An acidic surface poses a chemical problem: carboxylates are costly to strip of water, and a binder that covers them has to offer something in return. The site on this acyl carrier protein from Pseudonocardiaceae mixed aspartates and glutamates with hydrophobic side chains, spread across helices and loops. The binder was an antibody Fv, its heavy and light chains each numbered sequentially. All structures and outcomes here were computed, with each effect judged from a predicted interface rather than measured.

Target sequence: MSTIKDRLAELLHDDFGIPRAELAANGTFEELDVDSLVLVELALKIKKEWGVLLAEGELEPTHTLDDAAALVGARAKGVAV

Starting design: VH: QVQLQESGPGLVAPSQSLSITCTVSGFSLTSKNVNWVRQPPGKGLEWLGMIWRAGSTSYNSALKSRLSISKDNSKSQVFLKMNSLHTDDTARYYCARNFGRYLDYWGQGTTLTVSS VL: DIVLTQSPASLSASVGETVTITCRASGNILRRLAWYQQKQGKSPQLLVYYTDKLADGVPSRFSGSGSGTQYSLKINSLQPDDFGSYYCQHKIMGILTFGGGTKLEIK

The predicted pose of the binder on its target:
Amino acid sequence: MSTIKDRLAELLHDDFGIPRAELAANGTFEELDVDSLVLVELALKIKKEWGVLLAEGELEPTHTLDDAAALVGARAKGVAV
Amino acid sequence: QVQLQESGPGLVAPSQSLSITCTVSGFSLTSKNVNWVRQPPGKGLEWLGMIWRAGSTSYNSALKSRLSISKDNSKSQVFLKMNSLHTDDTARYYCARNFGRYLDYWGQGTTLTVSS
Amino acid sequence: DIVLTQSPASLSASVGETVTITCRASGNILRRLAWYQQKQGKSPQLLVYYTDKLADGVPSRFSGSGSGTQYSLKINSLQPDDFGSYYCQHKIMGILTFGGGTKLEIK
Repeated sequence: MSTIKDRLAELLHDDFGIPRAELAANGTFEELDVDSLVLVELALKIKKEWGVLLAEGELEPTHTLDDAAALVGARAKGVAV
Repeated sequence: QVQLQESGPGLVAPSQSLSITCTVSGFSLTSKNVNWVRQPPGKGLEWLGMIWRAGSTSYNSALKSRLSISKDNSKSQVFLKMNSLHTDDTARYYCARNFGRYLDYWGQGTTLTVSS
Repeated sequence: DIVLTQSPASLSASVGETVTITCRASGNILRRLAWYQQKQGKSPQLLVYYTDKLADGVPSRFSGSGSGTQYSLKINSLQPDDFGSYYCQHKIMGILTFGGGTKLEIK
């Protein structure tokens, strides 16, 4: 179980009102009604939580929660500045 | 092309129940959320609730005790049920598709009259 | 719960005039506001989303603005087809709320 994935799901549930059953269904962000503007807001929360900077467009509506978790995980491990 | 079409009974007596069907085409109910909105004659829009692609529901808190939204993905149909009808429930009922936080496609609506 | 209060409730204007309709939120909605147009006898149509982004096919004479609790829809150079009702809308935690509406009538 990914800690990053679980925390991203918590953020989407707590701050954007997405039901837990919908998050568990592992759909794309588009399927979760998460548009580009919500993804910008999520990217700001990712920066606050993990110090990871995601440019606009690096998270896309066609991505899944797993994709986001992998991207954050890879960048968090690579950010040893 | 995205389309939504509502169908319902037209006229119902007070204290009875309403059942309205929204038939969709041009998208899958497994990938998009659908909302119900009503409009009493000469008045504004009132959101009733929504059903999420995986089947979760959210409701207007003032009406929650009387509402039930369900769907049949294979038939591309969303159902609105409302119990204990009052004359104040007379309205045009719409289904509409989500676009993020907004509603991008609407059906033409179907009129319900609640009258004895 | 957030309450959206539109003003005015109705207004009359002539073709070619510029009008502004306002929507006040009872709390900060972080620019998460849409405007819908409803022509007489028709379904609502999305006009503006996220405060100032025009939906597809909407003429540039429509513009939205605002922040915090105060939002506006401006219609430049009114056309005959612009008369009807306008609604603001916001969504938070899966719950949608509409404003009370503004009826725009020909003078």

At the start, heavy CDR-H2 lay against target Ile18, Pro19, Glu22 and Glu31, while heavy Asn98 hydrogen-bonded to target Asp33. The light chain reached target Asp14, Asp15, Gly17, Leu37 and Glu41.

## Trial 1: heavy 56

Heavy Ser56→Arg was predicted to bind far worse than the starting design. The CDR-H2 serine had rested against target Pro19 and Glu22, hydrogen-bonding to the glutamate through both backbone and side chain. The variant could not be placed reliably. Arginine might seem a natural partner for glutamate, but it was probably too long for this close fit.

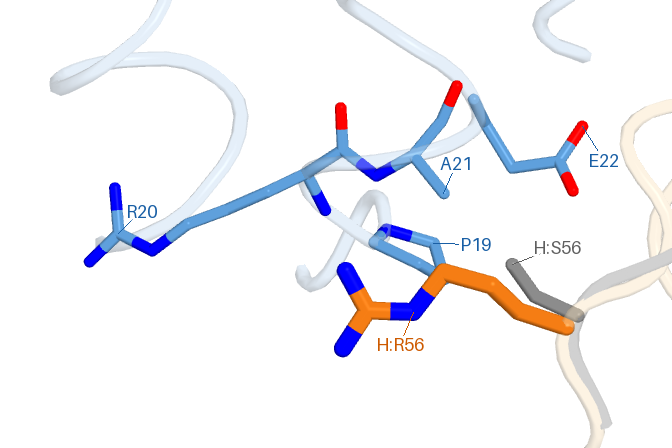
Heavy Ser56→Arg laid onto the earlier pose near target Pro19 and Glu22, with the old side chain gray, the new one orange and target residues blue. Each close-up shows one of several predicted models, with close polar atoms joined by dashes; the text counts only contacts that most of the models share.

## Trial 2: heavy 100 and 101

Heavy Gly100→Leu with heavy Arg101→Asp, both in CDR-H3, left predicted binding about the same. Where glycine had grazed target Asp33 and Asp35, leucine lay against both and made a backbone hydrogen bond to Asp33. Asp101 lost the arginine's faint contacts, and light Arg32 moved its salt bridge from target Glu41 to Asp35. Gains and losses may have cancelled, and the starting design stayed.

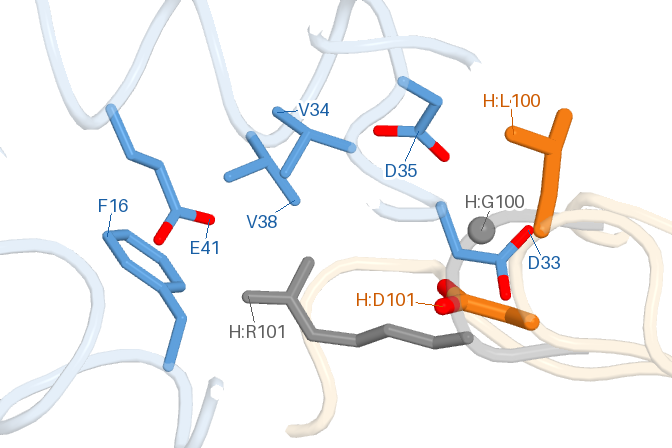
Heavy Gly100→Leu and Arg101→Asp near target Asp33, Asp35 and Glu41.

## Trial 3: light 94

Light Gly94→Pro made no real difference to predicted binding. This CDR-L3 glycine had only brushed target Phe16 and Gly17, and proline made no lasting contact. The position seemed peripheral, and the swap was dropped.

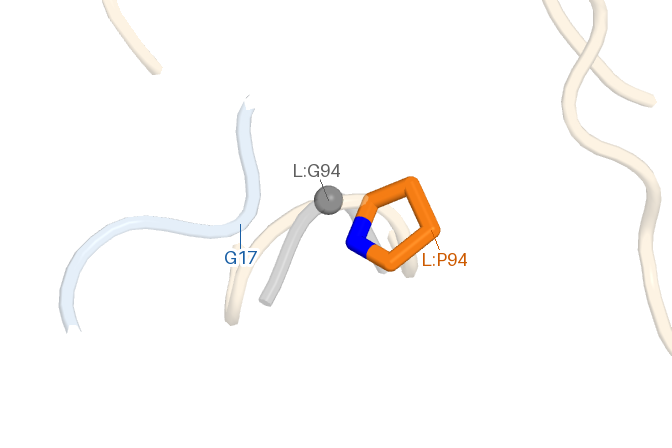
Light Gly94→Pro near target Gly17.

## Trial 4: heavy 100 and light 30

Heavy Gly100→Leu together with light Leu30→Tyr gave a better predicted binder. Leu100 now lay against target Glu30 and Asp35, while Tyr30 in CDR-L1 just reached target Leu37. Heavy Arg53 gained a salt bridge to target Glu31, and light Arg32 replaced light Tyr50 against Leu37. Leucine plausibly filled space that glycine had left empty, though neither swap was tested alone. Both were carried forward.

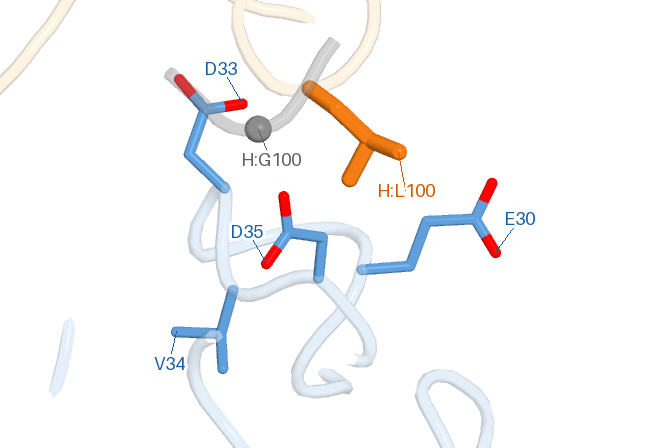
Heavy Gly100→Leu near target Glu30, Asp33 and Asp35.

## Trial 5: heavy 101

Heavy Arg101→Asn was predicted to bind better and became the best design so far. A salt bridge to target Asp35 gave way to a hydrogen bond. Heavy Asn33 and the backbone of heavy Leu100 gained hydrogen bonds to target Asp33, although heavy Trp52 left that residue and heavy Arg53 lost its salt bridge. The short, neutral amide may have let CDR-H3 settle closer to the acidic loop.

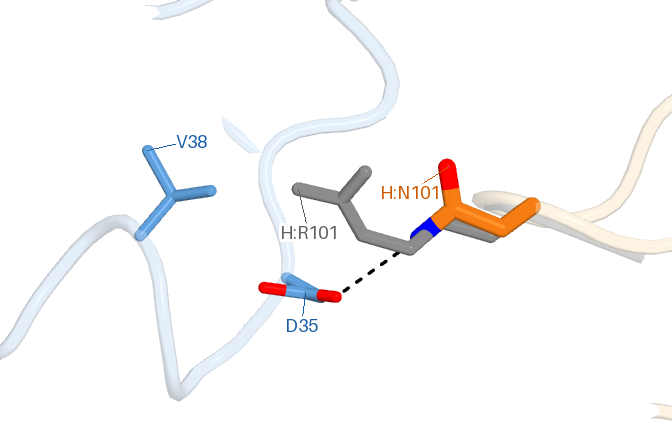
Heavy Arg101→Asn near target Asp35 and Val38.

## Trial 6: light 50, 92 and 93

Light Tyr50→Phe, Ile92→Phe and Met93→Gly together made a better predicted binder, and all were kept. Phe50 in CDR-L2 sat more firmly on target Leu37 than tyrosine had. In CDR-L3, Phe92 met target Phe16, where isoleucine had made no stable contact, while Gly93 gave up most of methionine's contact with Phe16 and Gly17. The aromatic pairing was a plausible source of the gain, but the swaps could not be separated.

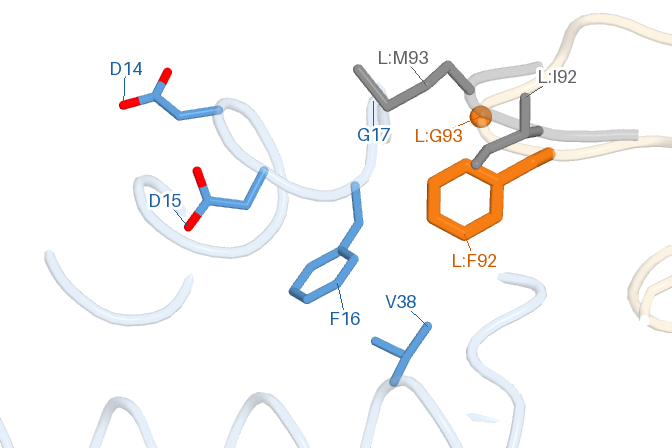
Light Ile92→Phe and Met93→Gly near target Phe16, Gly17 and Val38.

## Trial 7: heavy 31 and 54

With heavy Ser31→Asn and Ala54→Lys, the design was predicted to bind far worse, so both were discarded. Position 31 in CDR-H1 skimmed target Glu31 before and after. Lys54 in CDR-H2 kept alanine's contact and backbone hydrogen bond with target Glu22 and also reached Ala25, while heavy Arg53 regained its salt bridge. These contacts did not explain the large drop.

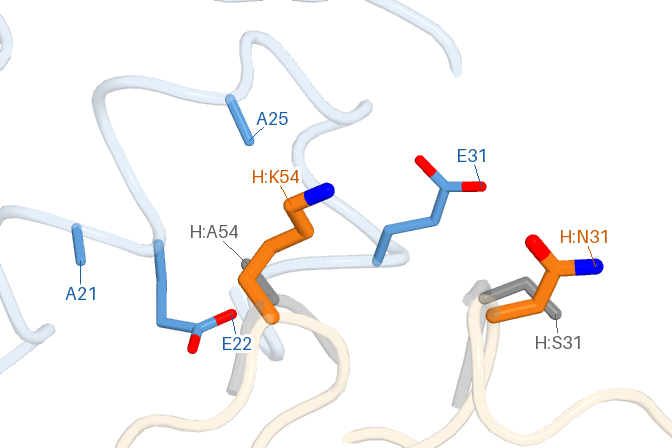
Heavy Ser31→Asn and Ala54→Lys near target Glu22, Ala25 and Glu31.

## Trial 8: heavy 99 and 101, light 92

Heavy Phe99→Leu, heavy Asn101→Tyr and light Phe92→Tyr produced a poorer predicted binder and were not kept. Leu99 retained little of phenylalanine's contact with target Glu30. Tyr101 lost the hydrogen bond to target Asp35, and heavy Leu100 lost its own to Asp33. Light Tyr92 stayed on target Phe16 and added hydrogen bonds to the backbone of Asp15 and Phe16, but the loosening of CDR-H3 apparently outweighed any benefit.

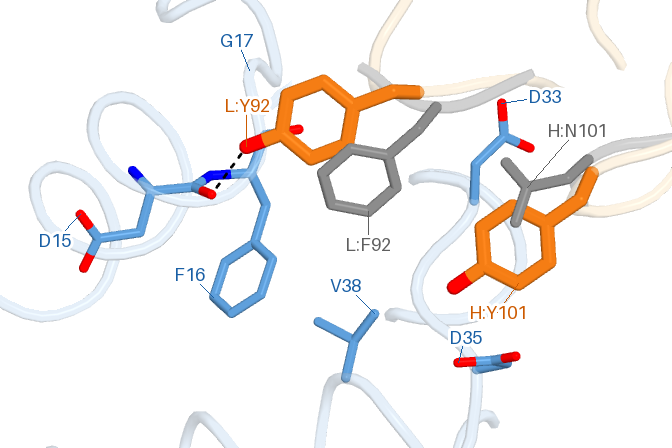
Heavy Asn101→Tyr and light Phe92→Tyr near target Asp15, Phe16 and Asp35.

## Trial 9: heavy 56 and 100

Heavy Ser56→Lys plus heavy Leu100→Tyr was predicted to bind far worse than the best design so far. Serine had held target Glu22, and leucine had lain against Asp33 and Asp35, but the variant had no dependable binding mode. Lysine may have crowded position 56 as arginine seemed to, which left the effect of Tyr100 unknown.

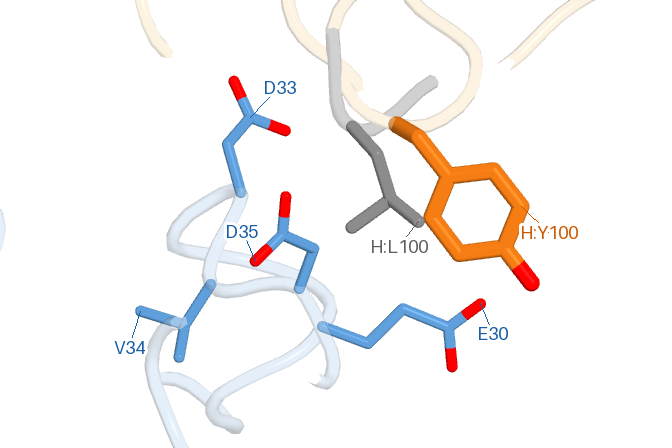
Heavy Leu100→Tyr laid onto the earlier pose near target Glu30, Asp33 and Asp35.

## Trial 10: light 93

Predicted binding was essentially unchanged by light Gly93→Val. Valine touched target Ile18, whereas glycine had grazed Phe16 and Gly17. The hydrophobic match brought no clear benefit, and glycine stayed.

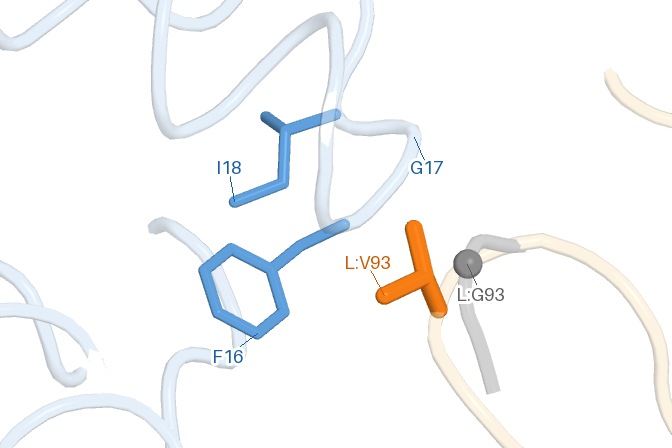
Light Gly93→Val near target Phe16, Gly17 and Ile18.

## Trial 11: heavy 53 and light 50

Heavy Arg53→Phe with light Phe50→Asp was predicted to bind better, becoming the best design so far. In CDR-H2, arginine had lain against target Glu31 alone, whereas phenylalanine spread across Glu22, Gly27, Glu31 and Leu32. Light Asp50 gave up the contact with target Leu37. The ring probably helped by covering leucine and the nonpolar stems of the glutamates, though its effect was not isolated.

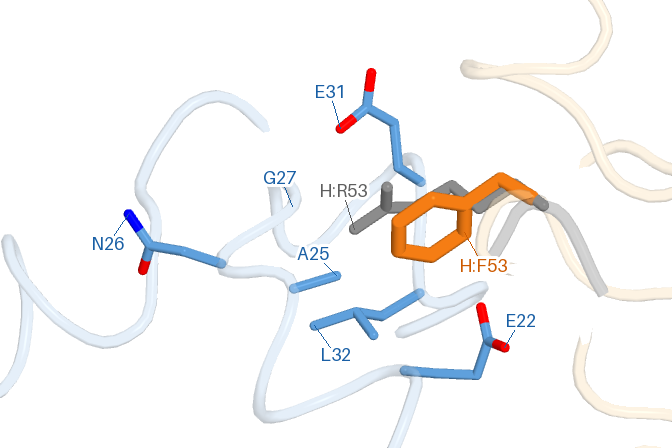
Heavy Arg53→Phe near target Glu22, Gly27, Glu31 and Leu32.

## Trial 12: heavy 30 and 56, light 93

Heavy Thr30→Ile, heavy Ser56→Arg and light Gly93→Arg yielded a far poorer predicted binder, which was set aside. The model found no convincing placement for it. Thr30 in CDR-H1 and Gly93 had made little or no contact, so suspicion fell on the loss of serine beside target Glu22, especially as Arg56 alone had caused a similar drop.

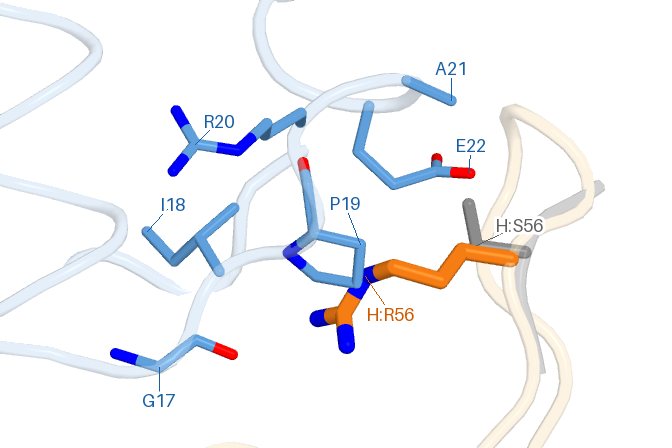
Heavy Ser56→Arg laid onto the earlier pose near target Pro19, Ala21 and Glu22.

## Trial 13: heavy 53 and 56

Heavy Phe53→Pro and Ser56→Pro were together predicted to bind far worse and were dropped. Pro53 kept only target Glu22 from the ring's broad footprint. Pro56 touched target Pro19 and Ala21 but, lacking both a hydroxyl and a backbone NH, could not donate hydrogen bonds to Glu22. Heavy Gly55 also lost its bond to Glu22, and heavy Asn98 its bond to target Asp33, suggesting a disturbance beyond CDR-H2.

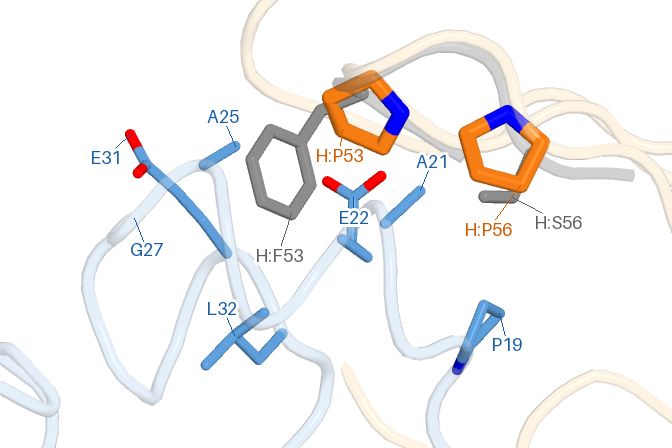
Heavy Phe53→Pro and Ser56→Pro near target Pro19, Ala21, Glu22 and Leu32.

## Trial 14: heavy 98

Heavy Asn98→Tyr in CDR-H3 gave a far poorer predicted binder, so asparagine stayed. Tyrosine still hydrogen-bonded to target Asp33 and also pressed against it, while heavy Trp52, heavy Asn101 and light Lys91 gained contacts there. However, heavy Asn33 and Leu100 lost their hydrogen bonds to Asp33, and light Phe92 left target Phe16. The bulky ring likely rearranged a network that suited the small amide.

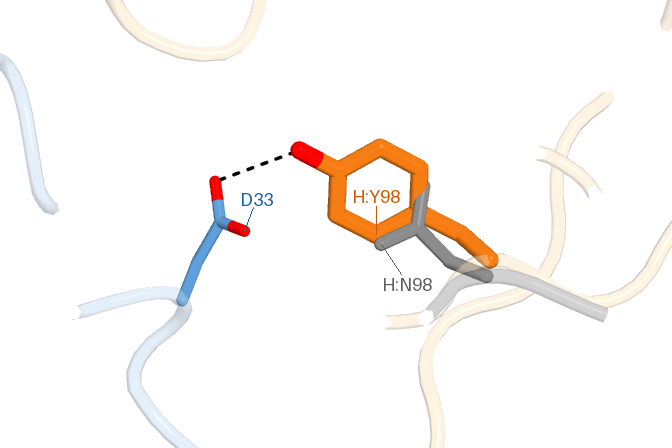
Heavy Asn98→Tyr beside target Asp33.

## Trial 15: heavy 30 and light 93

Heavy Thr30→Ala with light Gly93→Leu was predicted to bind about as well as the best design so far, and was not adopted. Position 30 stayed clear of the target. Leu93 reached target Phe16 and Ile18, and light Phe92 added Val38. As with valine, extra hydrophobic contact at position 93 brought no evident gain.

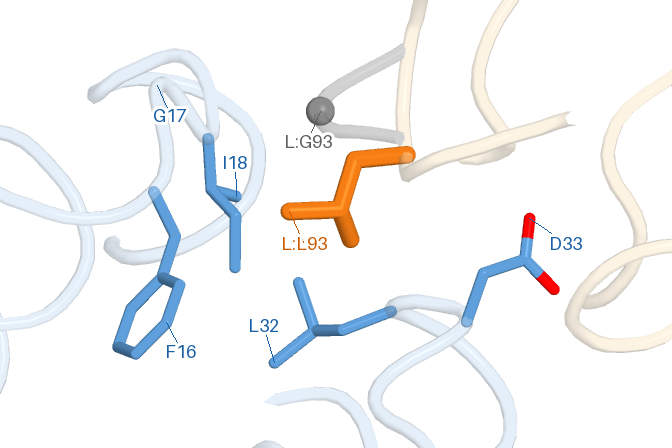
Light Gly93→Leu near target Phe16, Gly17 and Ile18.

## The final design

The best design overall came from trial 11. It had a confidently modelled interface and was predicted to bind far better than the start. It carried heavy Phe53, Leu100 and Asn101, and light Tyr30, Asp50, Phe92 and Gly93.

Final design: VH: QVQLQESGPGLVAPSQSLSITCTVSGFSLTSKNVNWVRQPPGKGLEWLGMIWFAGSTSYNSALKSRLSISKDNSKSQVFLKMNSLHTDDTARYYCARNFLNYLDYWGQGTTLTVSS VL: DIVLTQSPASLSASVGETVTITCRASGNIYRRLAWYQQKQGKSPQLLVYDTDKLADGVPSRFSGSGSGTQYSLKINSLQPDDFGSYYCQHKFGGILTFGGGTKLEIK

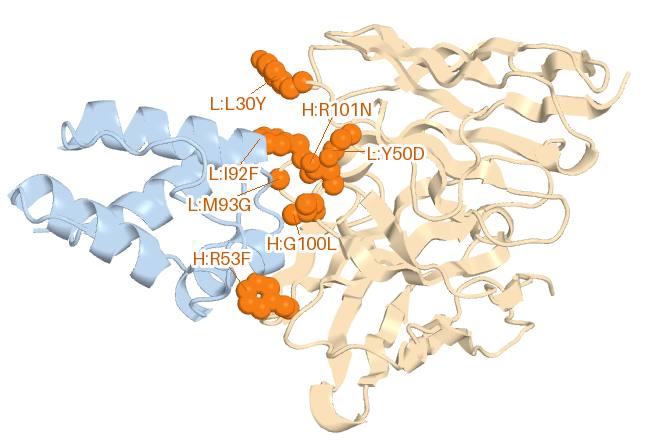
The final complex, with the target pale blue, the binder pale orange and side chains that differ from the start as orange spheres.

## What this target wanted

The predictions favored close hydrogen bonding to the target's carboxylates. Target Glu22 was held by the backbone of heavy Ala54, Gly55 and Ser56, and by the serine hydroxyl. Target Asp33 was met by heavy Asn33, Asn98 and the Leu100 backbone, and target Asp35 by heavy Asn101. Light Lys91 and Arg32 added salt bridges to Asp33 and Asp35, respectively.

Around these bonds, the favored design placed aromatic rings: heavy Trp52 on target Ile18, Pro19 and Leu32, heavy Phe53 between Glu22 and Leu32, heavy Phe99 on Glu30, and light Phe92 on Phe16. Light 93 tolerated glycine, valine or leucine, and contact between light 50 and target Leu37 appeared dispensable.

The predictions argued against long basic side chains or proline at heavy 56, against bulk at heavy 98 and, less certainly, against lysine at heavy 54 or tyrosine at heavy 101. Despite the acidic surface, positive charge was no general recipe: the predictions favored small hydrogen-bond donors at heavy 56, 98 and 101, with nonpolar side chains beside them.